# Nanobody substitutions on a bacterial macro domain

Target, a macro domain-containing protein from Bacteria: MSENEVITSRLHAVQVEVALVLGDLTVEVVDAIVNAANNHLAHGGGVAGAICRRGGPSIQRESYTRAPVPVGEATWTSAGDLNAKYVIHAVGPRWGEGDEDEKLANAVQSSLDIANRPDLEIKTVSMPAISTGIFGFPLKRAAEVILSAIHDWLNSHPDTQLKIIRLCLFDRQTLNTFDSLLDDCFGD

Starting nanobody: QVQLVESGGGLVQAGGSLRLSCAASGSISGIDEMGWYRQAPGKERELVAAIEIGNGFTYYADSVKGRFTISRDNAKNTVYLQMNSLKPEDTAVYYCAASDGYKQLLYWGQGTQVTVSS

Nothing here was tested at the bench; the structures and every effect on binding are a model's predictions.

## Facing A50 and I134

What happens when Y102, in the nanobody's CDR3, becomes leucine (Y102L)? Counting residues sequentially along the chain, Y102 packs against the target's A50 in the starting design.

Prediction: The design is superior by the score and becomes the baseline. L102 now rests against D24 and F170 of the target. A plausible reason is that a smaller, purely hydrophobic side chain suits the surface beside F170 better than a bulky tyrosine with a polar hydroxyl.

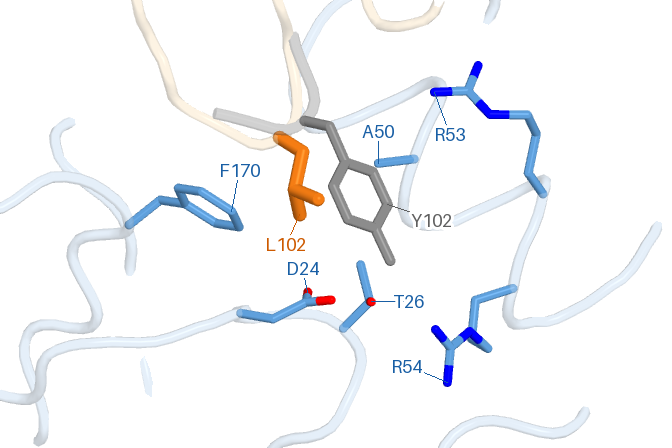
Close-up of Y102L, with the old side chain in gray, the new one in orange and target residues including D24, A50 and F170 in blue. Throughout, dashed lines are the polar contacts of just the one model drawn; the text goes by what most predictions agree on, which may be fewer bonds.

What does a single added methyl group do at G35 (G35A)? This CDR1 residue has no side chain, and makes only marginal contact with the target's I134.

Prediction: The predicted effect is positive, and A35 joins the baseline. The alanine packs properly against I134. The likely gain is a little hydrophobic contact where glycine offered almost none.

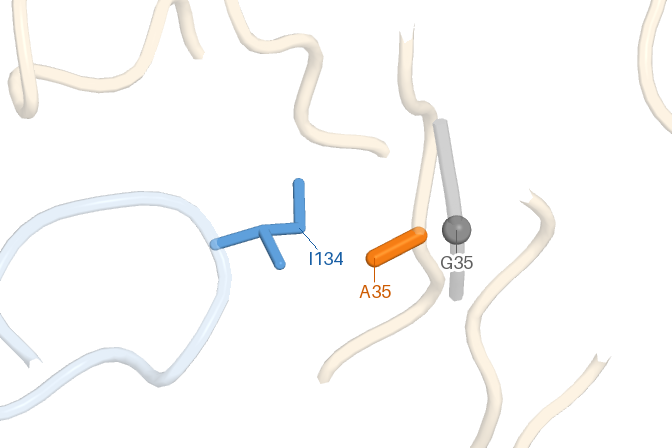
Close-up of G35A, with the target's I134 drawn.

## The CDR2 face: H40 and R94

Can F57 take on a hydroxyl (F57Y)? This CDR2 phenylalanine lies against the target's N38, H40 and A42.

Prediction: The substitution is predicted to weaken binding, so F57 stays in the baseline. Y57 keeps all three contacts and adds a hydrogen bond to H40. Elsewhere, however, the binder's E44 loses its hydrogen bond to W95, L102 leaves A50, and Q104 gives up its hydrogen bond to the backbone of A129. Those distant losses may outweigh the local gain.

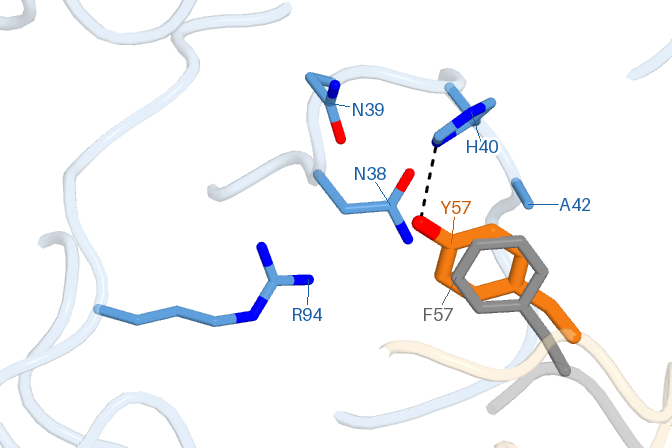
Close-up of F57Y, with target residues N38, N39, H40, A42 and R94 drawn.

How does the interface respond to Y59D/G101T/L106I? In the baseline, Y59 of CDR2 packs on the target's R94. In CDR3, G101 lies at the fringe of G46 and V47, while L106 packs on G133 and I134.

Prediction: This design is far inferior by the score, and the baseline stands. The model finds no reliable placement for it, so no new contacts can be described. The trio removes an aromatic ring, adds bulk at a glycine and reshapes a hydrophobic side chain; the result does not show which change matters most.

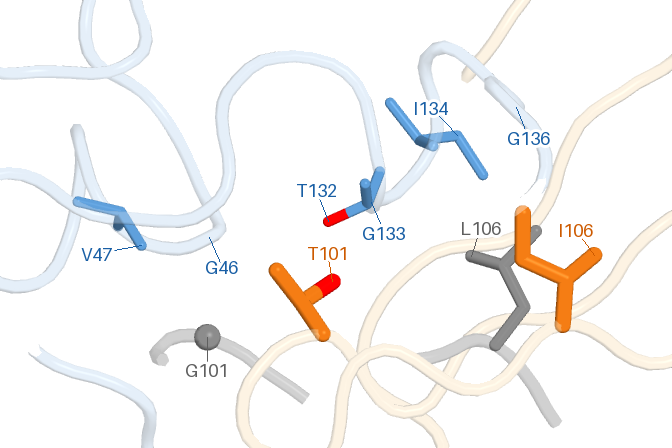
Close-up of L106I and G101T, with target residues including G46, V47, G133 and I134 drawn.

What if Y59 alone changes, to asparagine (Y59N)? The tyrosine's contact is again with R94 of the target.

Prediction: The predicted effect is strongly negative, and Y59 is retained. Once more the model gives no dependable pose. With only one residue altered, the drop can be assigned to this position: asparagine is small and polar, and probably cannot replace the broad aromatic surface that tyrosine offers R94.

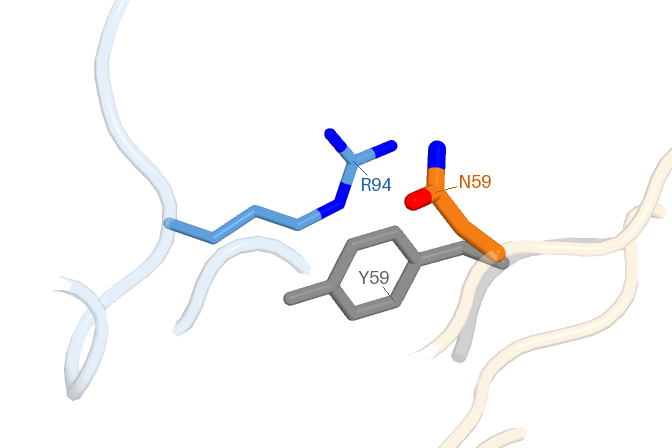
Close-up of Y59N, with the target's R94 drawn.

Does it matter which branched aliphatic residue sits at position 53 (I53L)? I53 belongs to CDR2 but has no steady contact with the target.

Prediction: The substitution is predicted to strengthen binding, and L53 enters the baseline. L53 itself only grazes the target's G44, while its neighbor G54 gains a backbone-to-backbone hydrogen bond with that same glycine. The change may act by subtly resettling the loop, though the contacts explain it only in part.

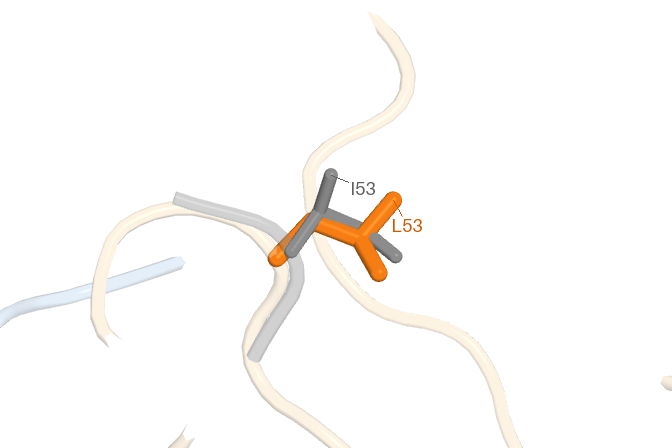
Close-up of I53L, with no target residue near enough to be drawn.

## CDR3 and its neighbors

How does CDR3 tolerate larger or more polar side chains in L102Y/K103R/L106F? In the baseline, L102 touches the target's D24, A50 and F170, K103 packs on F170, and L106 lies against G133 and I134.

Prediction: The design is much inferior by the score and is not carried forward. It has no trustworthy pose from which to read new contacts. Two hydrophobic positions receive bulkier aromatic rings, which may crowd the surface, but the three effects cannot be separated here.

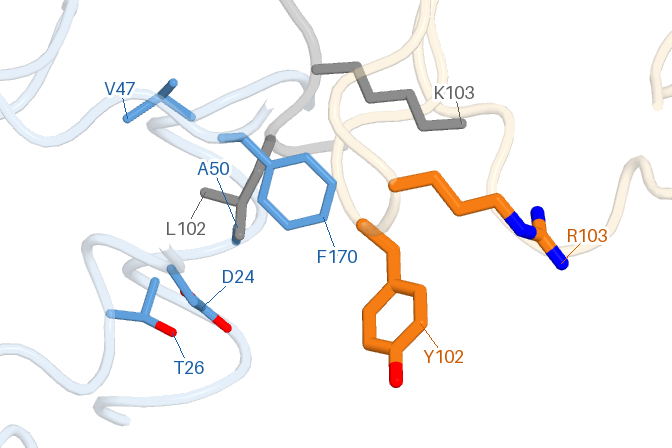
Close-up of L102Y and K103R laid onto the earlier design's pose, with target residues D24, T26, V47, A50 and F170 drawn.

What follows from altering three polar or charged residues at once, as E33V/E52D/Q104D? E33 in CDR1 packs on the target's I134. E52 in CDR2 hydrogen-bonds to N38 and to the backbone of G44, and packs on G44. Q104 in CDR3 hydrogen-bonds to T132 and to the backbone of A129.

Prediction: Binding is predicted to weaken greatly, leaving the baseline unchanged. The pose is again unreliable. Aspartate is shorter than either glutamate or glutamine, so hydrogen bonds at 52 and 104 may be out of reach; the share of each substitution remains unknown.

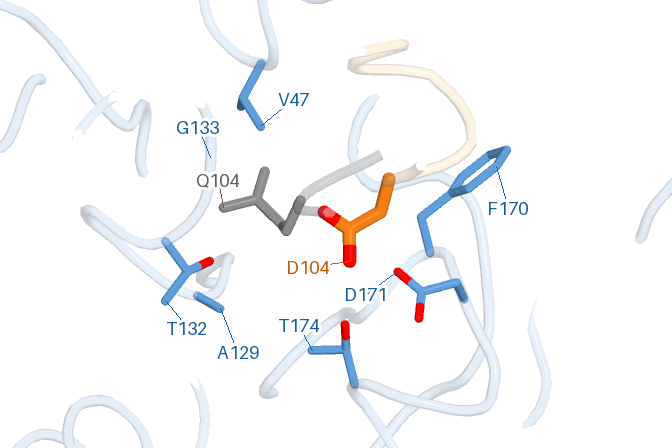
Close-up of Q104D laid onto the earlier design's pose, with target residues including A129, T132 and D171 drawn.

Could a negative charge serve at position 59 (Y59E)? The baseline's Y59 packs on R94, a positively charged target residue.

Prediction: The design is inferior by the score, and Y59 remains. E59 does form a salt bridge with R94, but the binder also loses the G54 backbone bond to G44 and the contact between L105 and the target's Q173. The new charge pairing apparently does not make up for the lost aromatic packing and these other contacts.

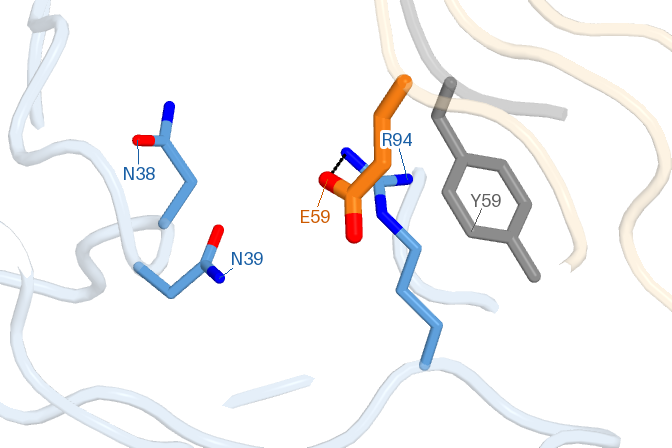
Close-up of Y59E, with target residues N38, N39 and R94 drawn.

How do a larger aliphatic residue at 35 and two non-aromatic ones in CDR2 fare together, as A35L/F57M/Y59N? A35 packs on I134, F57 on N38, H40 and A42, and Y59 on R94.

Prediction: The predicted effect is strongly negative, and none of the three is kept. No dependable pose emerges. Y59N was already predicted to be very harmful by itself, so it may account for much of the drop, while the parts played by A35L and F57M stay unresolved.

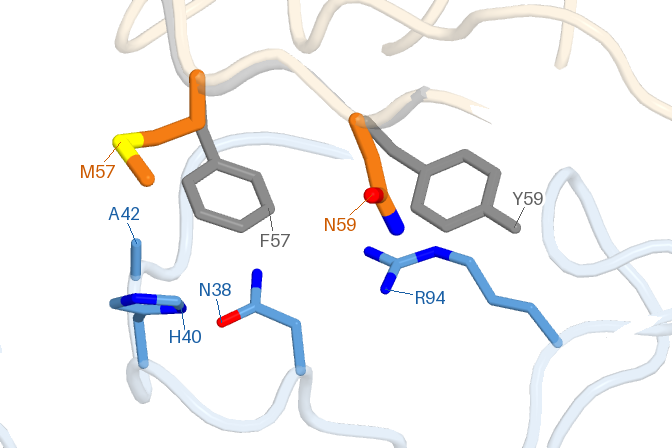
Close-up of F57M and Y59N laid onto the earlier design's pose, with target residues N38, H40, A42 and R94 drawn.

Can phenylalanine stand in for leucine at 106 (L106F)? The CDR3 leucine packs against the target's G133 and I134.

Prediction: The substitution is predicted to weaken binding sharply, and L106 holds its place. The model again offers no pose to rely on. Both residues are hydrophobic, so size and shape are the likelier problem: the flat ring may be too large for this spot.

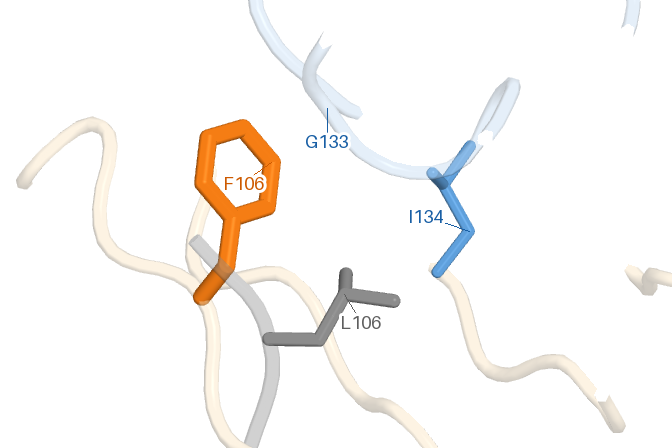
Close-up of L106F, with target residues G133 and I134 drawn.

## Around H40 and A42

What does a small polar side chain do at position 57 (F57N)? F57 covers N38, H40 and A42 of the target.

Prediction: The design is far inferior by the score, so the baseline keeps F57. N57 has only a marginal contact with A42. Also gone are the G54 backbone bond to G44, the Q104 hydrogen bond to T132 and L105's contact with Q173. Asparagine probably offers too little surface to hold this patch.

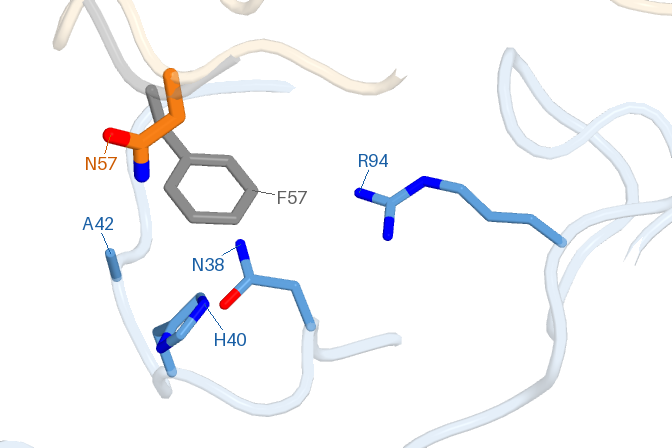
Close-up of F57N, with target residues N38, H40, A42 and R94 drawn.

Is hydrophobicity without an aromatic ring enough at the same position (F57I)? The residue being replaced is still F57, with its contacts to N38, H40 and A42.

Prediction: The predicted effect is strongly negative, and F57 stays. I57 packs on H40 alone. N55 gains a hydrogen bond to the backbone of A42 and Q104 gains packing on V47, but E52 loses both its contacts with G44, and L102 leaves F170. The ring's broad surface seems to matter here, beyond simple greasiness.

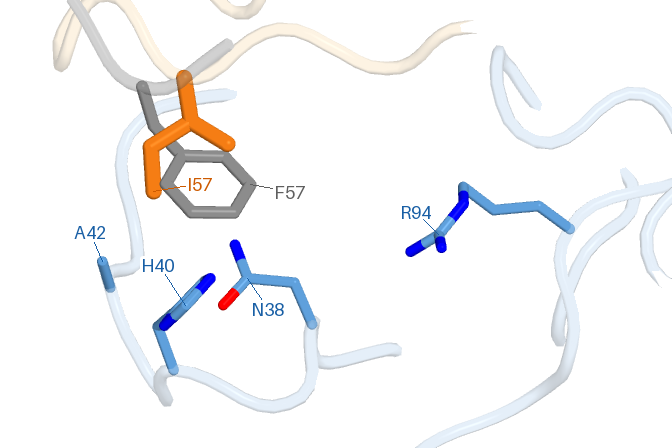
Close-up of F57I, with target residues N38, H40, A42 and R94 drawn.

How does tyrosine at 57 fare alongside two CDR3 changes, in F57Y/D100E/L105Y? F57 packs on N38, H40 and A42; D100 has no steady target contact; L105 packs on the target's D171 and Q173.

Prediction: The design is superior by the score, and all three substitutions enter the baseline. Y57 keeps its packing and hydrogen-bonds to H40. Y105 stays on D171 but leaves Q173, E100 still touches nothing steadily, and L102 reaches T26. Contacts from G54 and N55 to G44 disappear. F57Y alone was predicted to be unfavorable in an earlier baseline, so the gain may depend on the combination or on L53, and no single change can be credited.

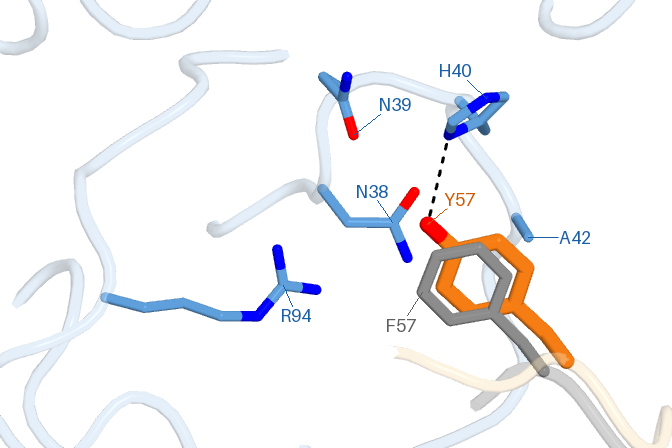
Close-up of F57Y, with target residues N38, N39, H40, A42 and R94 drawn.

## CDR3 and CDR1 near I134

How does L106F behave in this altered baseline? L106 still packs on G133 and I134.

Prediction: Binding is again predicted to weaken markedly, and L106 is retained. This time there is a pose to read: F106 touches G133 but not I134. S99 also leaves I134, and E44 loses its hydrogen bond to W95, while E33 gains packing on G45. The larger ring seems to fit poorly beside I134.

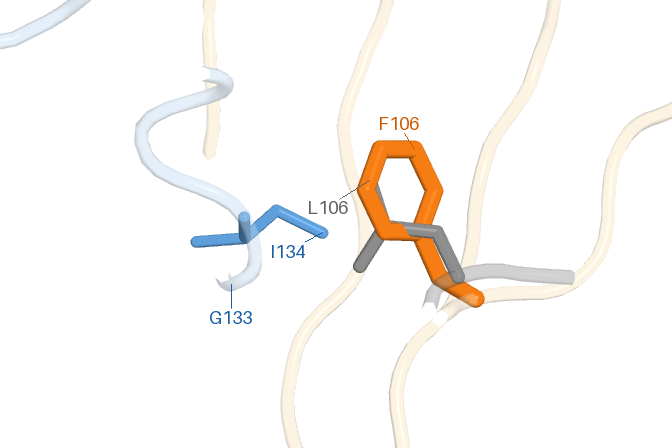
Close-up of L106F, with target residues G133 and I134 drawn.

Does a small hydroxyl side chain matter at position 30 (G30S)? G30, in CDR1, has no steady contact with the target.

Prediction: The score is essentially unchanged, and the baseline keeps G30. S30 makes no steady contact either. The framework residue L47 loses its packing on R94, yet without a visible penalty, which the contacts do not explain.

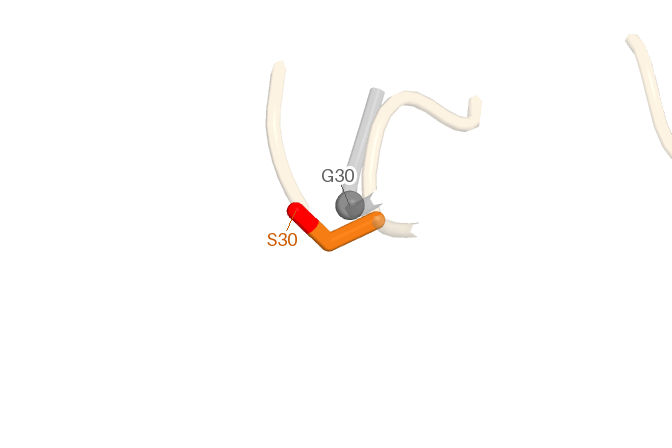
Close-up of G30S, with no target residue near enough to be drawn.

What if the side chain at S99 is removed (S99G)? This CDR3 serine packs on the target's I134.

Prediction: The design is about level with the baseline, which is left as it was. G99 makes only slight contact with I134, but E33 gains packing on G45, and G54 and N55 regain their contacts with G44. These gains may offset the small local loss.

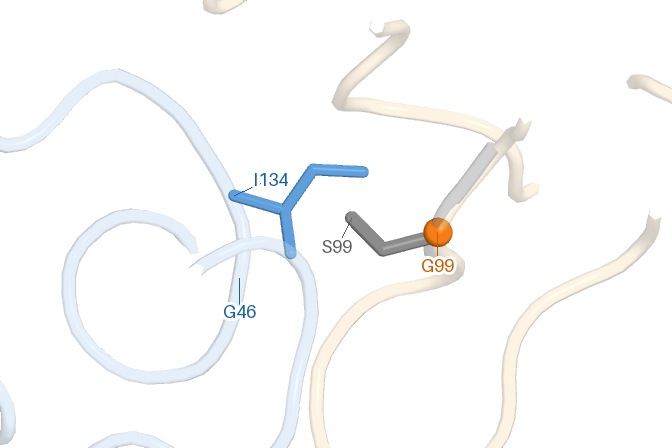
Close-up of S99G, with target residues G46 and I134 drawn.

The best design overall is therefore the baseline carrying Y102L/G35A/I53L/F57Y/D100E/L105Y, which is far superior to the starting nanobody by the score: QVQLVESGGGLVQAGGSLRLSCAASGSISGIDEMAWYRQAPGKERELVAAIELGNGYTYYADSVKGRFTISRDNAKNTVYLQMNSLKPEDTAVYYCAASEGLKQYLYWGQGTQVTVSS

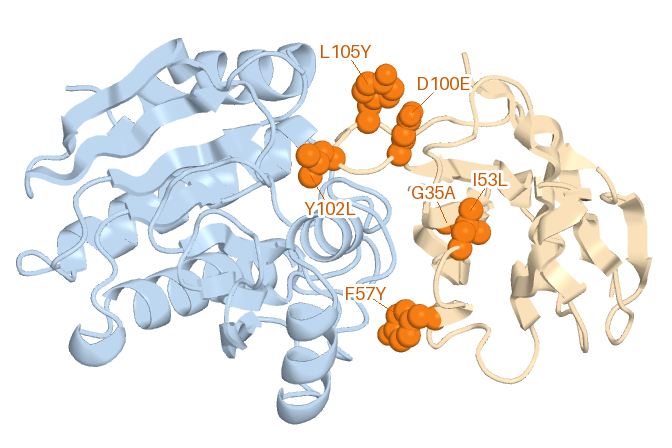
The whole final complex, with the target in pale blue, the binder in pale orange and the side chains that differ from the start as orange spheres.

## What this target wants from a binder

The predictions favor an aromatic residue at 57, covering N38, H40 and A42. Asparagine and isoleucine are both strongly disfavored there; tyrosine appears in the best design, though its benefit is tied to its companions. Position 59 favors tyrosine against R94: asparagine fares very badly, and even glutamate's salt bridge falls short.

At 106, leucine suits G133 and I134, and phenylalanine is best avoided. Leucine also suits 102, near D24, A50 and F170. At 35, alanine improves on glycine; leucine was tried only in a failing combination, so the size limit is uncertain.

Two acidic residues appear to anchor the polar side of the interface. D32 forms a salt bridge with R53 and a hydrogen bond to the backbone of G46, while E52 hydrogen-bonds to N38 and to the backbone of G44. Keeping them is prudent, but D32 was never varied and E52 only alongside other changes. Positions 30 and 99 look tolerant of the small residues tried.